What the predictions favor in a nanobody against a Chloropicon DUF952 protein

Target, the DUF952 domain-containing protein from Chloropicon (possibly one domain of it): MYYHLVPQTEWRLCQEEGKPYYPKTYEADGFTHLSDNTDVLLSIGNHFYKTIPGRFLVLEVDPARLTSEVKLEPAAPVGEIKPHDTIDEKLFPHCYGPIDLASVVKELKVDRSDDDGAFLGLEKA

Starting nanobody, numbered sequentially along the chain: QVQLQESGGGLVQAGGSLRLSCAASGSTVSSYAITWYRQAPGKQREWVATMPRGGSTKYASSVEGRFTLSRDNAKNTVYLQMNSLKPEDTAVYYCNLYKSGEEYWGQGTQVTVSS

Co-folded model of the target and the binder:
Amino acid sequence: MYYHLVPQTEWRLCQEEGKPYYPKTYEADGFTHLSDNTDVLLSIGNHFYKTIPGRFLVLEVDPARLTSEVKLEPAAPVGEIKPHDTIDEKLFPHCYGPIDLASVVKELKVDRSDDDGAFLGLEKA
Amino acid sequence: QVQLQESGGGLVQAGGSLRLSCAASGSTVSSYAITWYRQAPGKQREWVATMPRGGSTKYASSVEGRFTLSRDNAKNTVYLQMNSLKPEDTAVYYCNLYKSGEEYWGQGTQVTVSS
């Protein structure tokens, strides 16, 4: 399974309109950033989205249900945080298209600080 | 209003080459990622290649090493150079741009590779 951090309002709008989800970075990148785990998503939230108000979700994405190819590639210069790890180069799943509605098998709620918007944890499903 | 127009398709023998063009109006191609897709009859649309605004060009596994993207900013056009063409490359090729919540697609150009 892959994972993606989204603003809840943007995801709900896609669901209401029956449209796939394009993240804000898609215009420049031409792909959707995915993660192979949830642990890094709090760091991504705190690094890129801490000042963005509102609720966030982590989407659990089944890659077999995506209509676009996913490639495992080195970290993009923008939009990805290389985790502290071994000397080996970490590869990241990049979906060369939007997230299809049918590819999302679970939604996880993100717990945020009321004080500064810090991404604190994920609520279990 | 963003408009994309593909051209350069045609009939070519296996092993041959074609260069497709994606000319844009109403938007600057260098400010956005430009993507090529293809669709063969009875198949789902398949990602081919992406030119990110600021990054290295990316290619589907099925075309890597054979296809090359380039951009001419003065002509506001992205090119897909297709070499070593195979019958399985036969499809309608589309370019695509995503801007401000909207997808923009060209009309498509037919590529037919005969054996």

All structures and binding changes described here were computed, not measured, and reflect how a predictive model rated each variant's interface.

Variant 1. Gly101Lys, in the nanobody's CDR3, made predicted binding much weaker than in the starting design. The glycine had only grazed target Glu27, and the variant could not be placed reliably on the target. So slight a contact does not explain the loss, but the loop may need glycine's flexibility or small size.

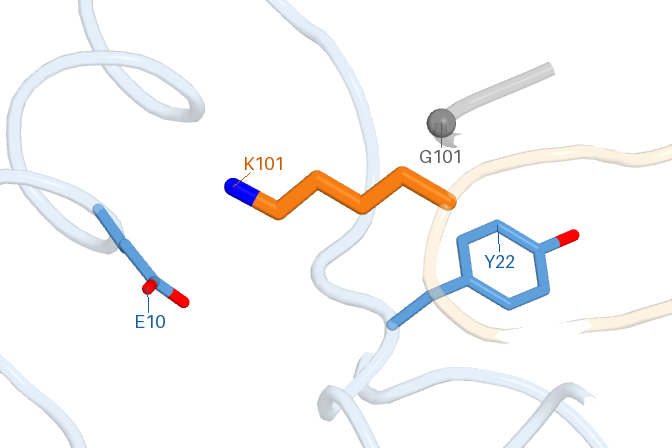
Gly101Lys overlaid on the earlier pose near target Glu10 and Tyr22, with the old side chain gray, the new one orange and target residues blue. Dashes in these pictures mark polar contacts in a single prediction; some don't hold up in repeat predictions, and the text doesn't count them.

Variant 2. Tyr98Asp, in CDR3, was expected to hurt binding severely. The tyrosine had packed against target Tyr22, Tyr26 and Glu27, while aspartate gave no dependable model of the complex. A negative charge probably suits neither the aromatic rings nor the neighboring glutamate.

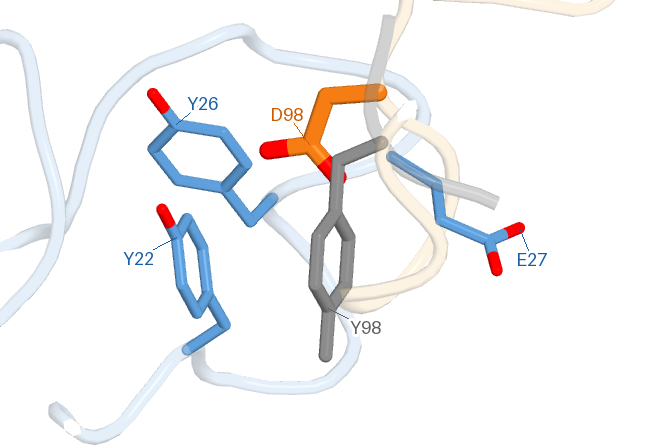
Tyr98Asp overlaid on the earlier pose, with target Tyr22, Tyr26 and Glu27.

Variant 3. With Arg53Ile in CDR2, predicted binding was weaker. The arginine had rested on target Ala28 and shared a backbone-to-backbone hydrogen bond with it, and the variant's placement was uncertain. Isoleucine could in principle make the same bond, so its bulky, wholly nonpolar side chain may have been the difficulty.

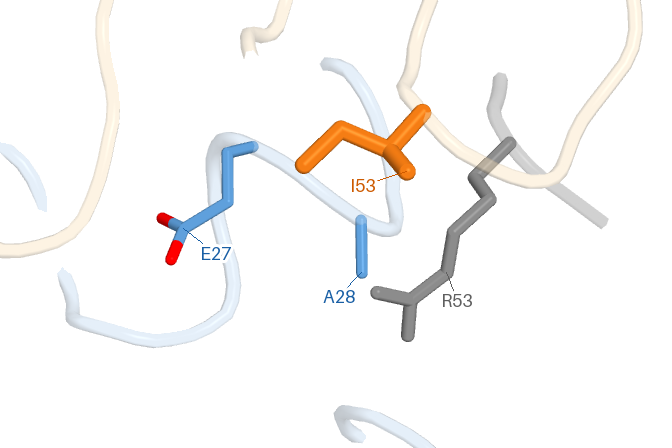
Arg53Ile beside target Glu27 and Ala28.

Variant 4. Tyr59Leu, in CDR2, was predicted to improve binding and was carried forward. Both residues hydrogen-bonded to target Lys71 through the nanobody's backbone, so the contacts do not explain the gain. Leucine may have acted indirectly, on how this stretch of the nanobody sat.

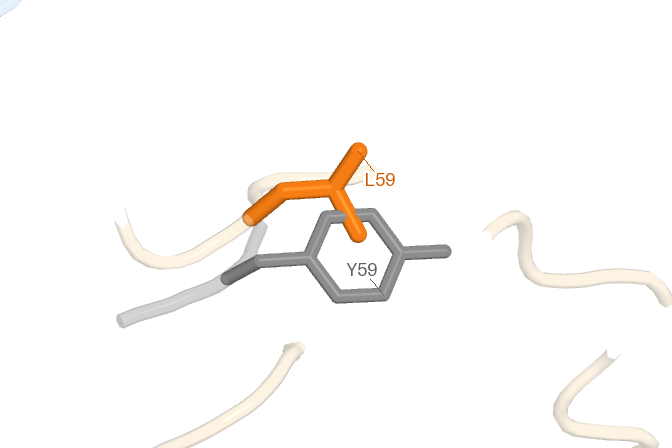
Tyr59Leu, with no target residue close enough to be drawn.

Variant 5. Tyr32Leu/Thr50Arg left predicted binding far weaker than in the best design so far. In CDR1, Tyr32 had lain against target Glu27, and in CDR2, Thr50 had packed on target Gly30 and Tyr96. No convincing complex emerged. Arginine may have been too long for the threonine's space, but the lost aromatic ring could also have been responsible.

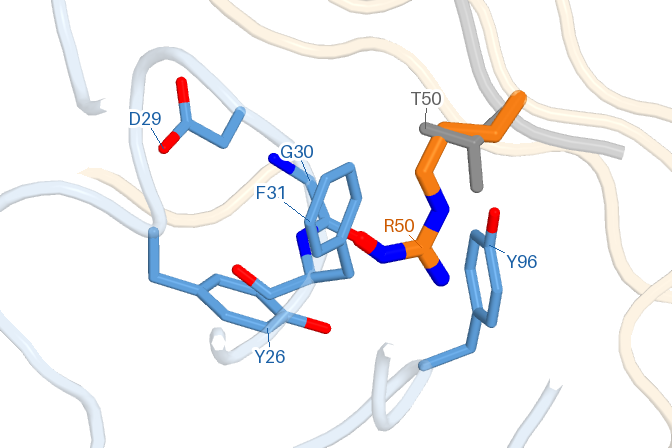
Thr50Arg among target Tyr26, Asp29, Gly30, Phe31 and Tyr96.

Variant 6. Lys58Arg, in CDR2, gave stronger predicted binding and joined Leu59 in the best design so far. In the preceding model, the lysine had simply packed on target Tyr96. Arginine kept that contact, packed on target Phe31, formed a salt bridge with Glu73 and hydrogen-bonded to His94. Its flat guanidinium group can donate hydrogen bonds in several directions while lying against rings, which likely suited this acidic and aromatic patch.

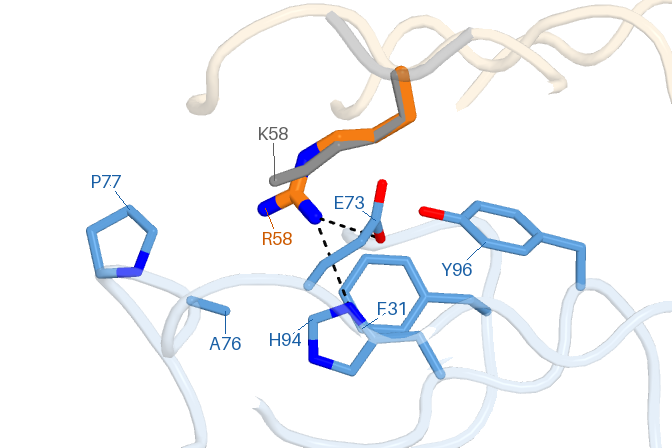
Lys58Arg with target Phe31, Glu73, Ala76, Pro77, His94 and Tyr96.

Variant 7. Ala33Arg/Glu103Ile was predicted to impair binding greatly. Ala33, in CDR1, had made a backbone-to-backbone hydrogen bond with target Glu27 and packed on Asp29. Glu103, in CDR3, had touched and hydrogen-bonded to target Tyr22. The variant found no reliable position. Crowding by arginine so close to the target's backbone was plausible, though this pair alone could not assign the blame.

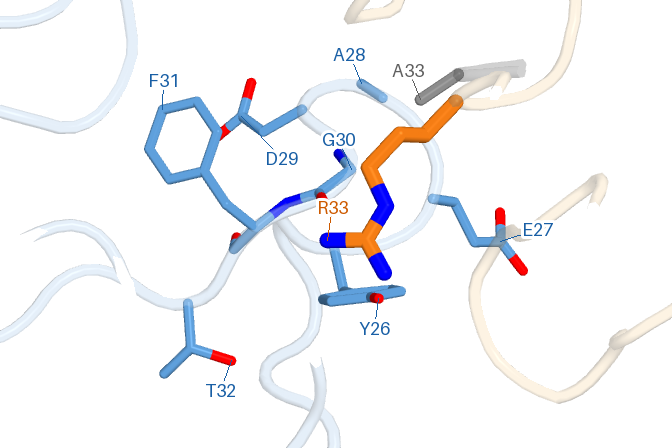
Ala33Arg overlaid on the earlier pose, along target residues Tyr26 through Thr32.

Variant 8. Predicted binding was stronger with Tyr98Val/Glu103Pro, and both CDR3 replacements were kept. Valine still packed on target Tyr22 and Tyr26 but no longer reached Glu27, while proline stayed against Tyr22 without the glutamate's hydrogen bond. Elsewhere, nanobody Ala33 gained packing on target Ala28, framework Tyr37 hydrogen-bonded to target Tyr26, and nanobody Arg58 hydrogen-bonded to target Tyr96. Compact nonpolar residues may have let the surfaces settle closer, although neither replacement could be credited separately.

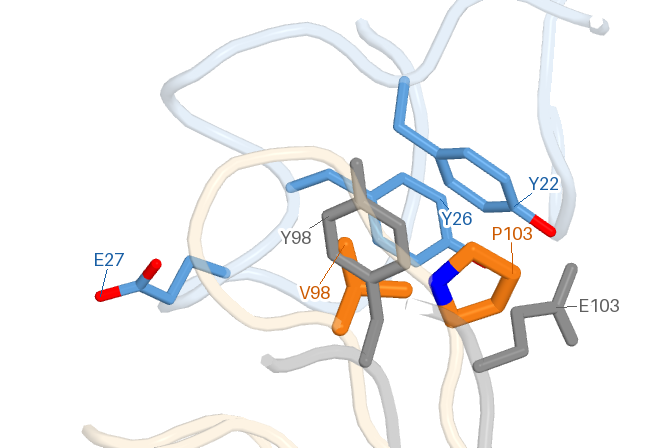
Tyr98Val/Glu103Pro facing target Tyr22, Tyr26 and Glu27.

Variant 9. Gly101Met/Pro103Phe, in CDR3, was expected to hurt binding badly. Where glycine had just brushed target Tyr22, methionine packed on Tyr22, Pro23 and Lys24, and phenylalanine took over proline's contact with Tyr22. Nanobody Arg53 gained a salt bridge to target Glu80, and Ser61 gained hydrogen bonding to target Glu69. However, the nanobody lost Val98's packing on target Tyr22, Glu102's salt bridge to target Lys19 and Tyr37's hydrogen bond to the backbone of target Tyr96. The added bulk apparently shifted the interface, and new contacts did not make up for the old.

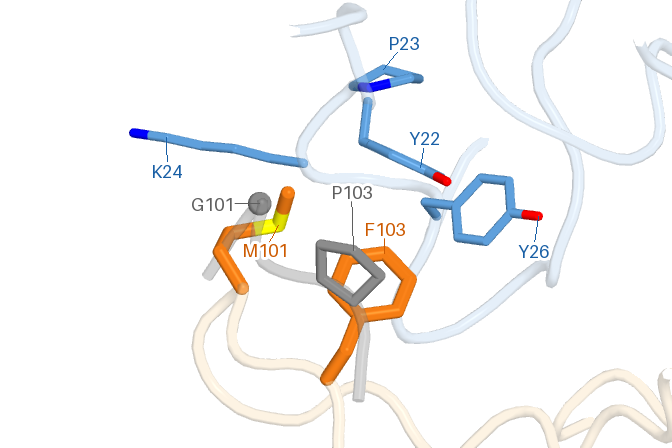
Gly101Met/Pro103Phe with target Tyr22, Pro23, Lys24 and Tyr26.

Variant 10. Lys99Asn, in CDR3, weakened predicted binding sharply. The lysine had made only a glancing contact with target Glu27, yet asparagine left the complex poorly defined. Direct contacts do not account for this. A long, positive side chain may have supported the loop or offered general attraction to the acidic surface.

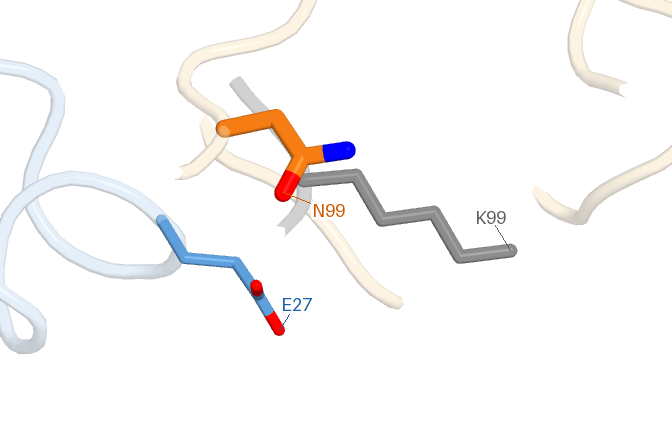
Lys99Asn overlaid on the earlier pose, near target Glu27.

Variant 11. For Pro52Phe, in CDR2, the prediction was much weaker binding. Proline had packed against target Asp29, and no trustworthy arrangement was found with phenylalanine. The large ring may not have fitted, and removing proline may also have loosened the backbone leading into nanobody Arg53.

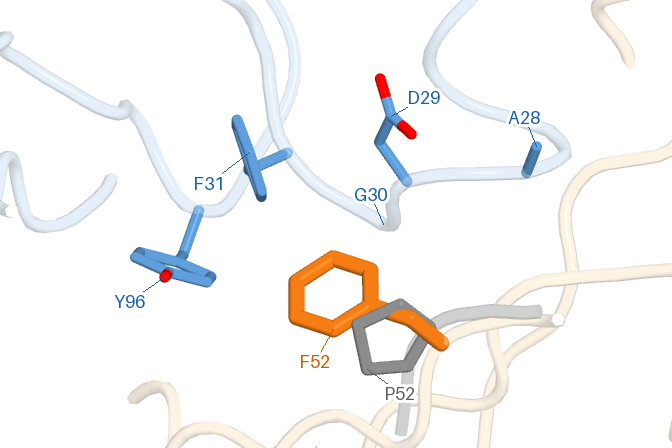
Pro52Phe overlaid on the earlier pose, with target Ala28, Asp29, Gly30, Phe31 and Tyr96.

Variant 12. Arg58Ser/Val98Thr was predicted to impair binding severely. Arg58 had formed a salt bridge with target Glu73, hydrogen-bonded to His94 and Tyr96, and packed on Tyr96, while Val98 had lain against target Tyr22 and Tyr26. The variant could not be positioned with confidence. Serine lacks arginine's reach and charge, and threonine adds polarity to a nonpolar contact, so either could have done the damage.

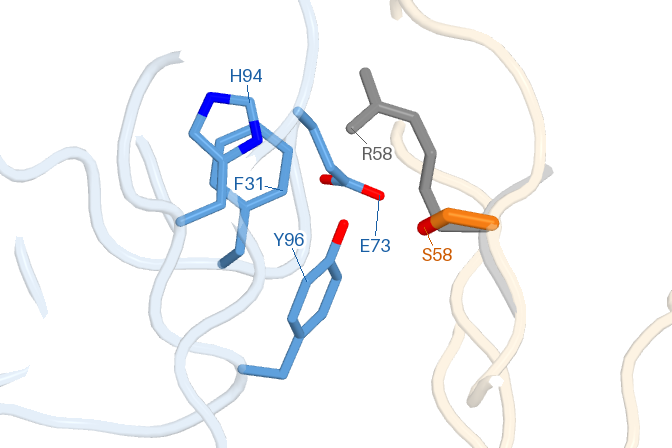
Arg58Ser overlaid on the earlier pose, with target Phe31, Glu73, His94 and Tyr96.

Variant 13. Arg53Ser left predicted binding essentially unchanged and was not adopted. Like arginine, serine packed on target Ala28 and made the backbone-to-backbone hydrogen bond. This CDR2 position therefore seemed to work mainly through its backbone, needing neither length nor charge.

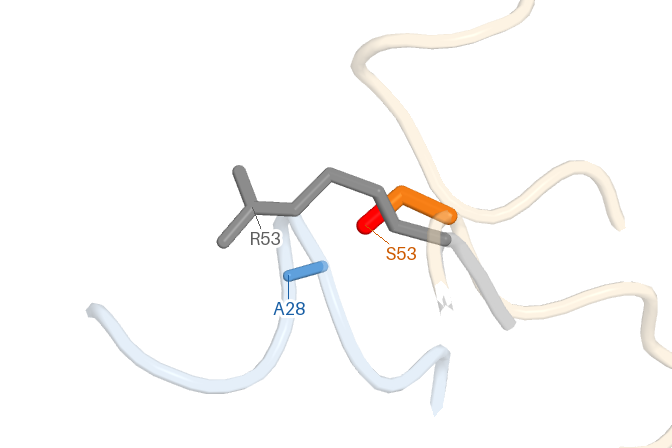
Arg53Ser next to target Ala28.

Variant 14. Arg53Thr/Lys99Arg made little difference to predicted binding, so the best design so far stood. Threonine preserved the contacts with target Ala28 and added a hydrogen bond to its backbone. Arg99, like lysine, only skimmed target Glu27, and nanobody Arg58 lost its hydrogen bond to target Tyr96. Since threonine branches as isoleucine does, polarity or size seemed a likelier explanation than branching for variant 3, although that variant came from an earlier design.

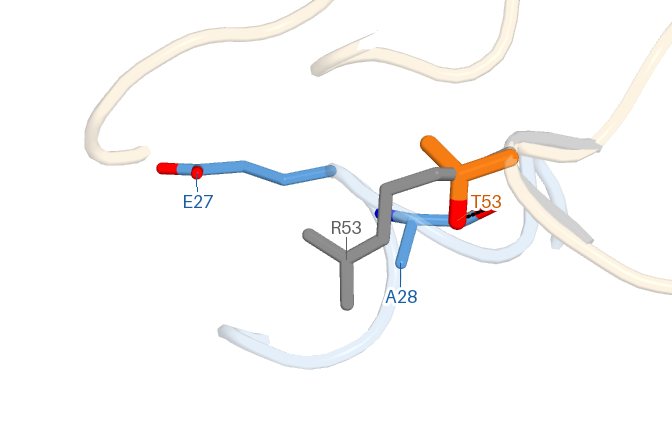
Arg53Thr beside target Glu27 and Ala28.

Variant 15. With Val98Leu/Gly101Tyr in CDR3, predicted binding fell steeply. Leucine kept valine's packing on target Tyr22 and Tyr26 and extended to Glu27. Tyrosine packed on target Lys24, where glycine had merely grazed Tyr22. Meanwhile, nanobody Ala33 lost its packing on target Ala28, and Pro103 came away from target Tyr22. The earlier losses on enlarging Gly101 made tyrosine the likelier cause, but leucine was not tested alone.

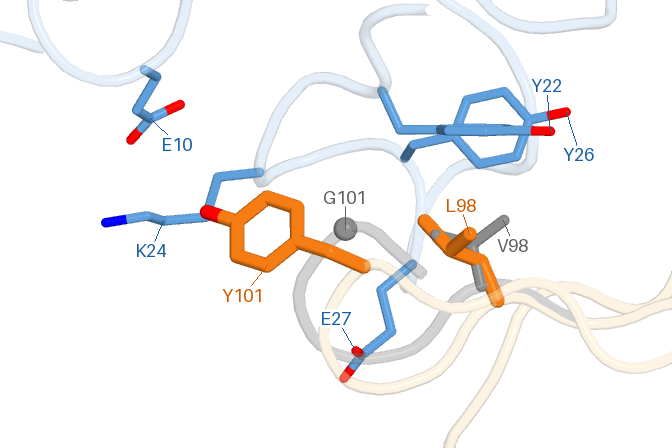
Val98Leu/Gly101Tyr with target Glu10, Tyr22, Lys24, Tyr26 and Glu27.

Variant 16. Val98Thr by itself was expected to hurt binding greatly. Valine's packing on target Tyr22 and Tyr26 gave way to an unreliable model. Threonine has nearly valine's shape, with a hydroxyl in place of a methyl, so this aromatic patch probably disfavored a small polar group. This replacement was enough to account for variant 12, leaving the effect of Ser58 unknown.

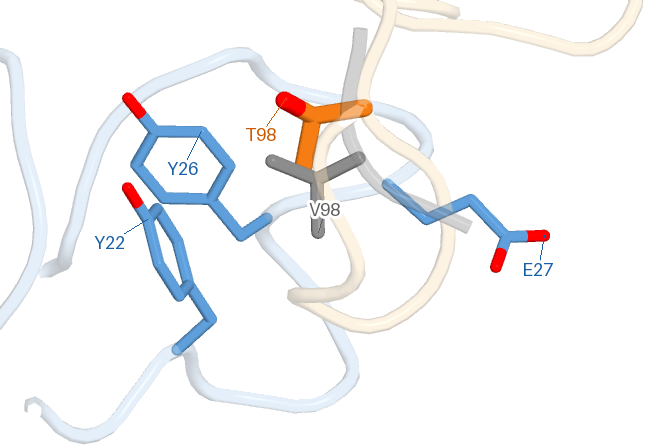
Val98Thr overlaid on the earlier pose, with target Tyr22, Tyr26 and Glu27.

Variant 17. Lys99Arg alone had about the same predicted binding as the best design so far and was not kept. Both side chains made only marginal contact with target Glu27. Set against the loss with asparagine, this suggested that length or positive charge mattered here more than a specific contact.

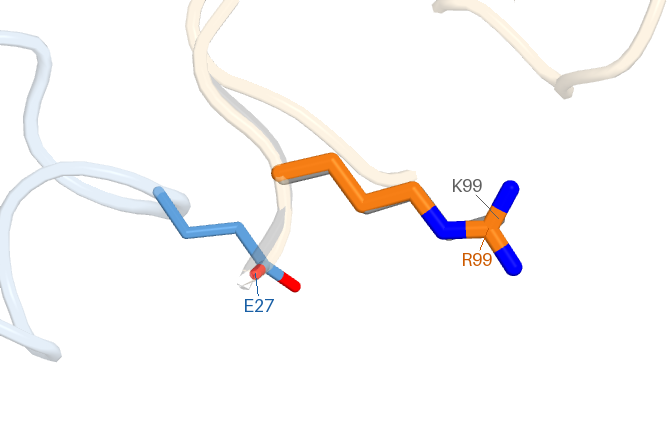
Lys99Arg near target Glu27.

Variant 18. Ala33Arg on its own made predicted binding far weaker. Alanine had nestled against target Ala28 and Asp29, its backbone hydrogen-bonded to that of Glu27, whereas arginine yielded no credible complex. Despite the acidic neighbors, there was probably no room for a long positive side chain. This could also explain variant 7, without settling the effect of Ile103.

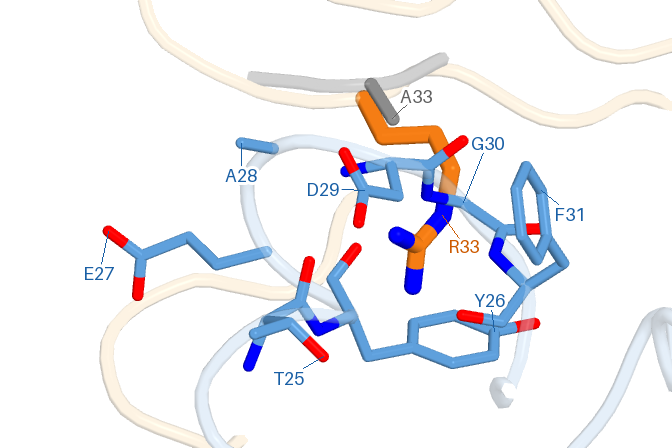
Ala33Arg overlaid on the earlier pose, along target residues Thr25 through Phe31.

Variant 19. Ala33Thr/Thr50Leu was predicted to impair binding heavily. Thr33 kept the backbone bond to target Glu27 and added hydrogen bonds to the backbone of Glu27 and Ala28, but packed on Gly30 instead of Ala28 and Asp29. Leu50, like threonine, packed on target Gly30 and Tyr96. Nanobody Arg53 gained salt bridges to target Glu27 and Glu80 but lost its backbone bond to Ala28. Nanobody Pro52 also left target Asp29, and Trp47 left target Glu69. One or both larger side chains probably pushed the surfaces out of register.

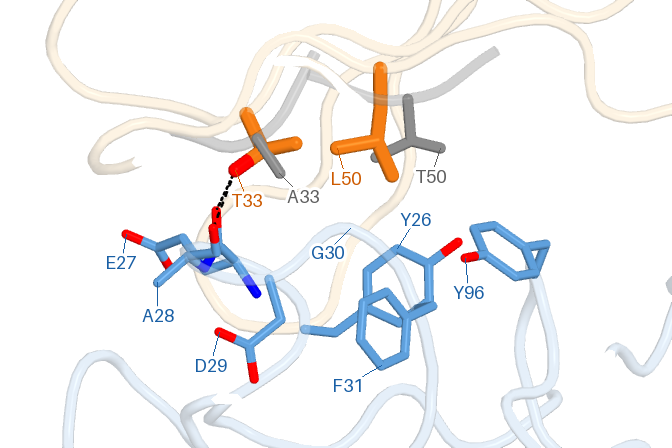
Ala33Thr/Thr50Leu with target residues Tyr26 through Phe31 and Tyr96.

The best design overall was variant 8, which carried Lys58Arg/Tyr59Leu/Tyr98Val/Glu103Pro. Its interface was modelled with confidence, and its predicted binding was much stronger than that of the starting nanobody.

Final sequence: QVQLQESGGGLVQAGGSLRLSCAASGSTVSSYAITWYRQAPGKQREWVATMPRGGSTRLASSVEGRFTLSRDNAKNTVYLQMNSLKPEDTAVYYCNLVKSGEPYWGQGTQVTVSS

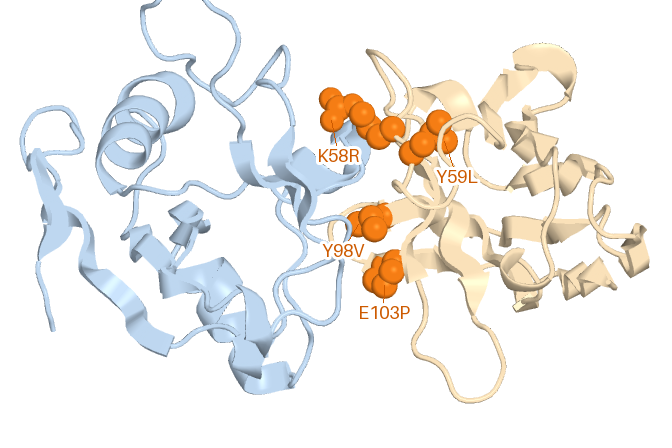
The final complex, with the target pale blue, the nanobody pale orange and the side chains that differ from the start as orange spheres.

Along the target's stretch from Glu27 to Gly30, the predictions favor a close fit held by backbone hydrogen bonds from nanobody positions 33, 53 and 100. They support keeping Ala33 and Pro52, and probably Tyr32 and Thr50, which were replaced only in pairs. Position 53 accepts polar side chains, whether arginine, serine or threonine.

Near target Glu73, His94 and Tyr96, the predictions favor arginine at nanobody position 58, with leucine at 59 helping for reasons the contacts leave open. The framework also contributes in the model: Trp47 packs on target Glu69, Lys71 and Tyr96, Tyr37 hydrogen-bonds to target Tyr26 and Tyr96, and Glu64 pairs with target Lys71. None of these framework residues was varied.

Against target Tyr22 and Tyr26, the predictions favor the compact nonpolar pair of Val98 and Pro103. The surrounding CDR3 does best with lysine or arginine at 99 and glycine at 101, while its Glu102 pairs with target Lys19. The replacements to avoid are aspartate or threonine at 98, asparagine at 99, isoleucine at 53 and added bulk at 33, 52 or 101, because preserving the close fit appears to matter more than adding contacts.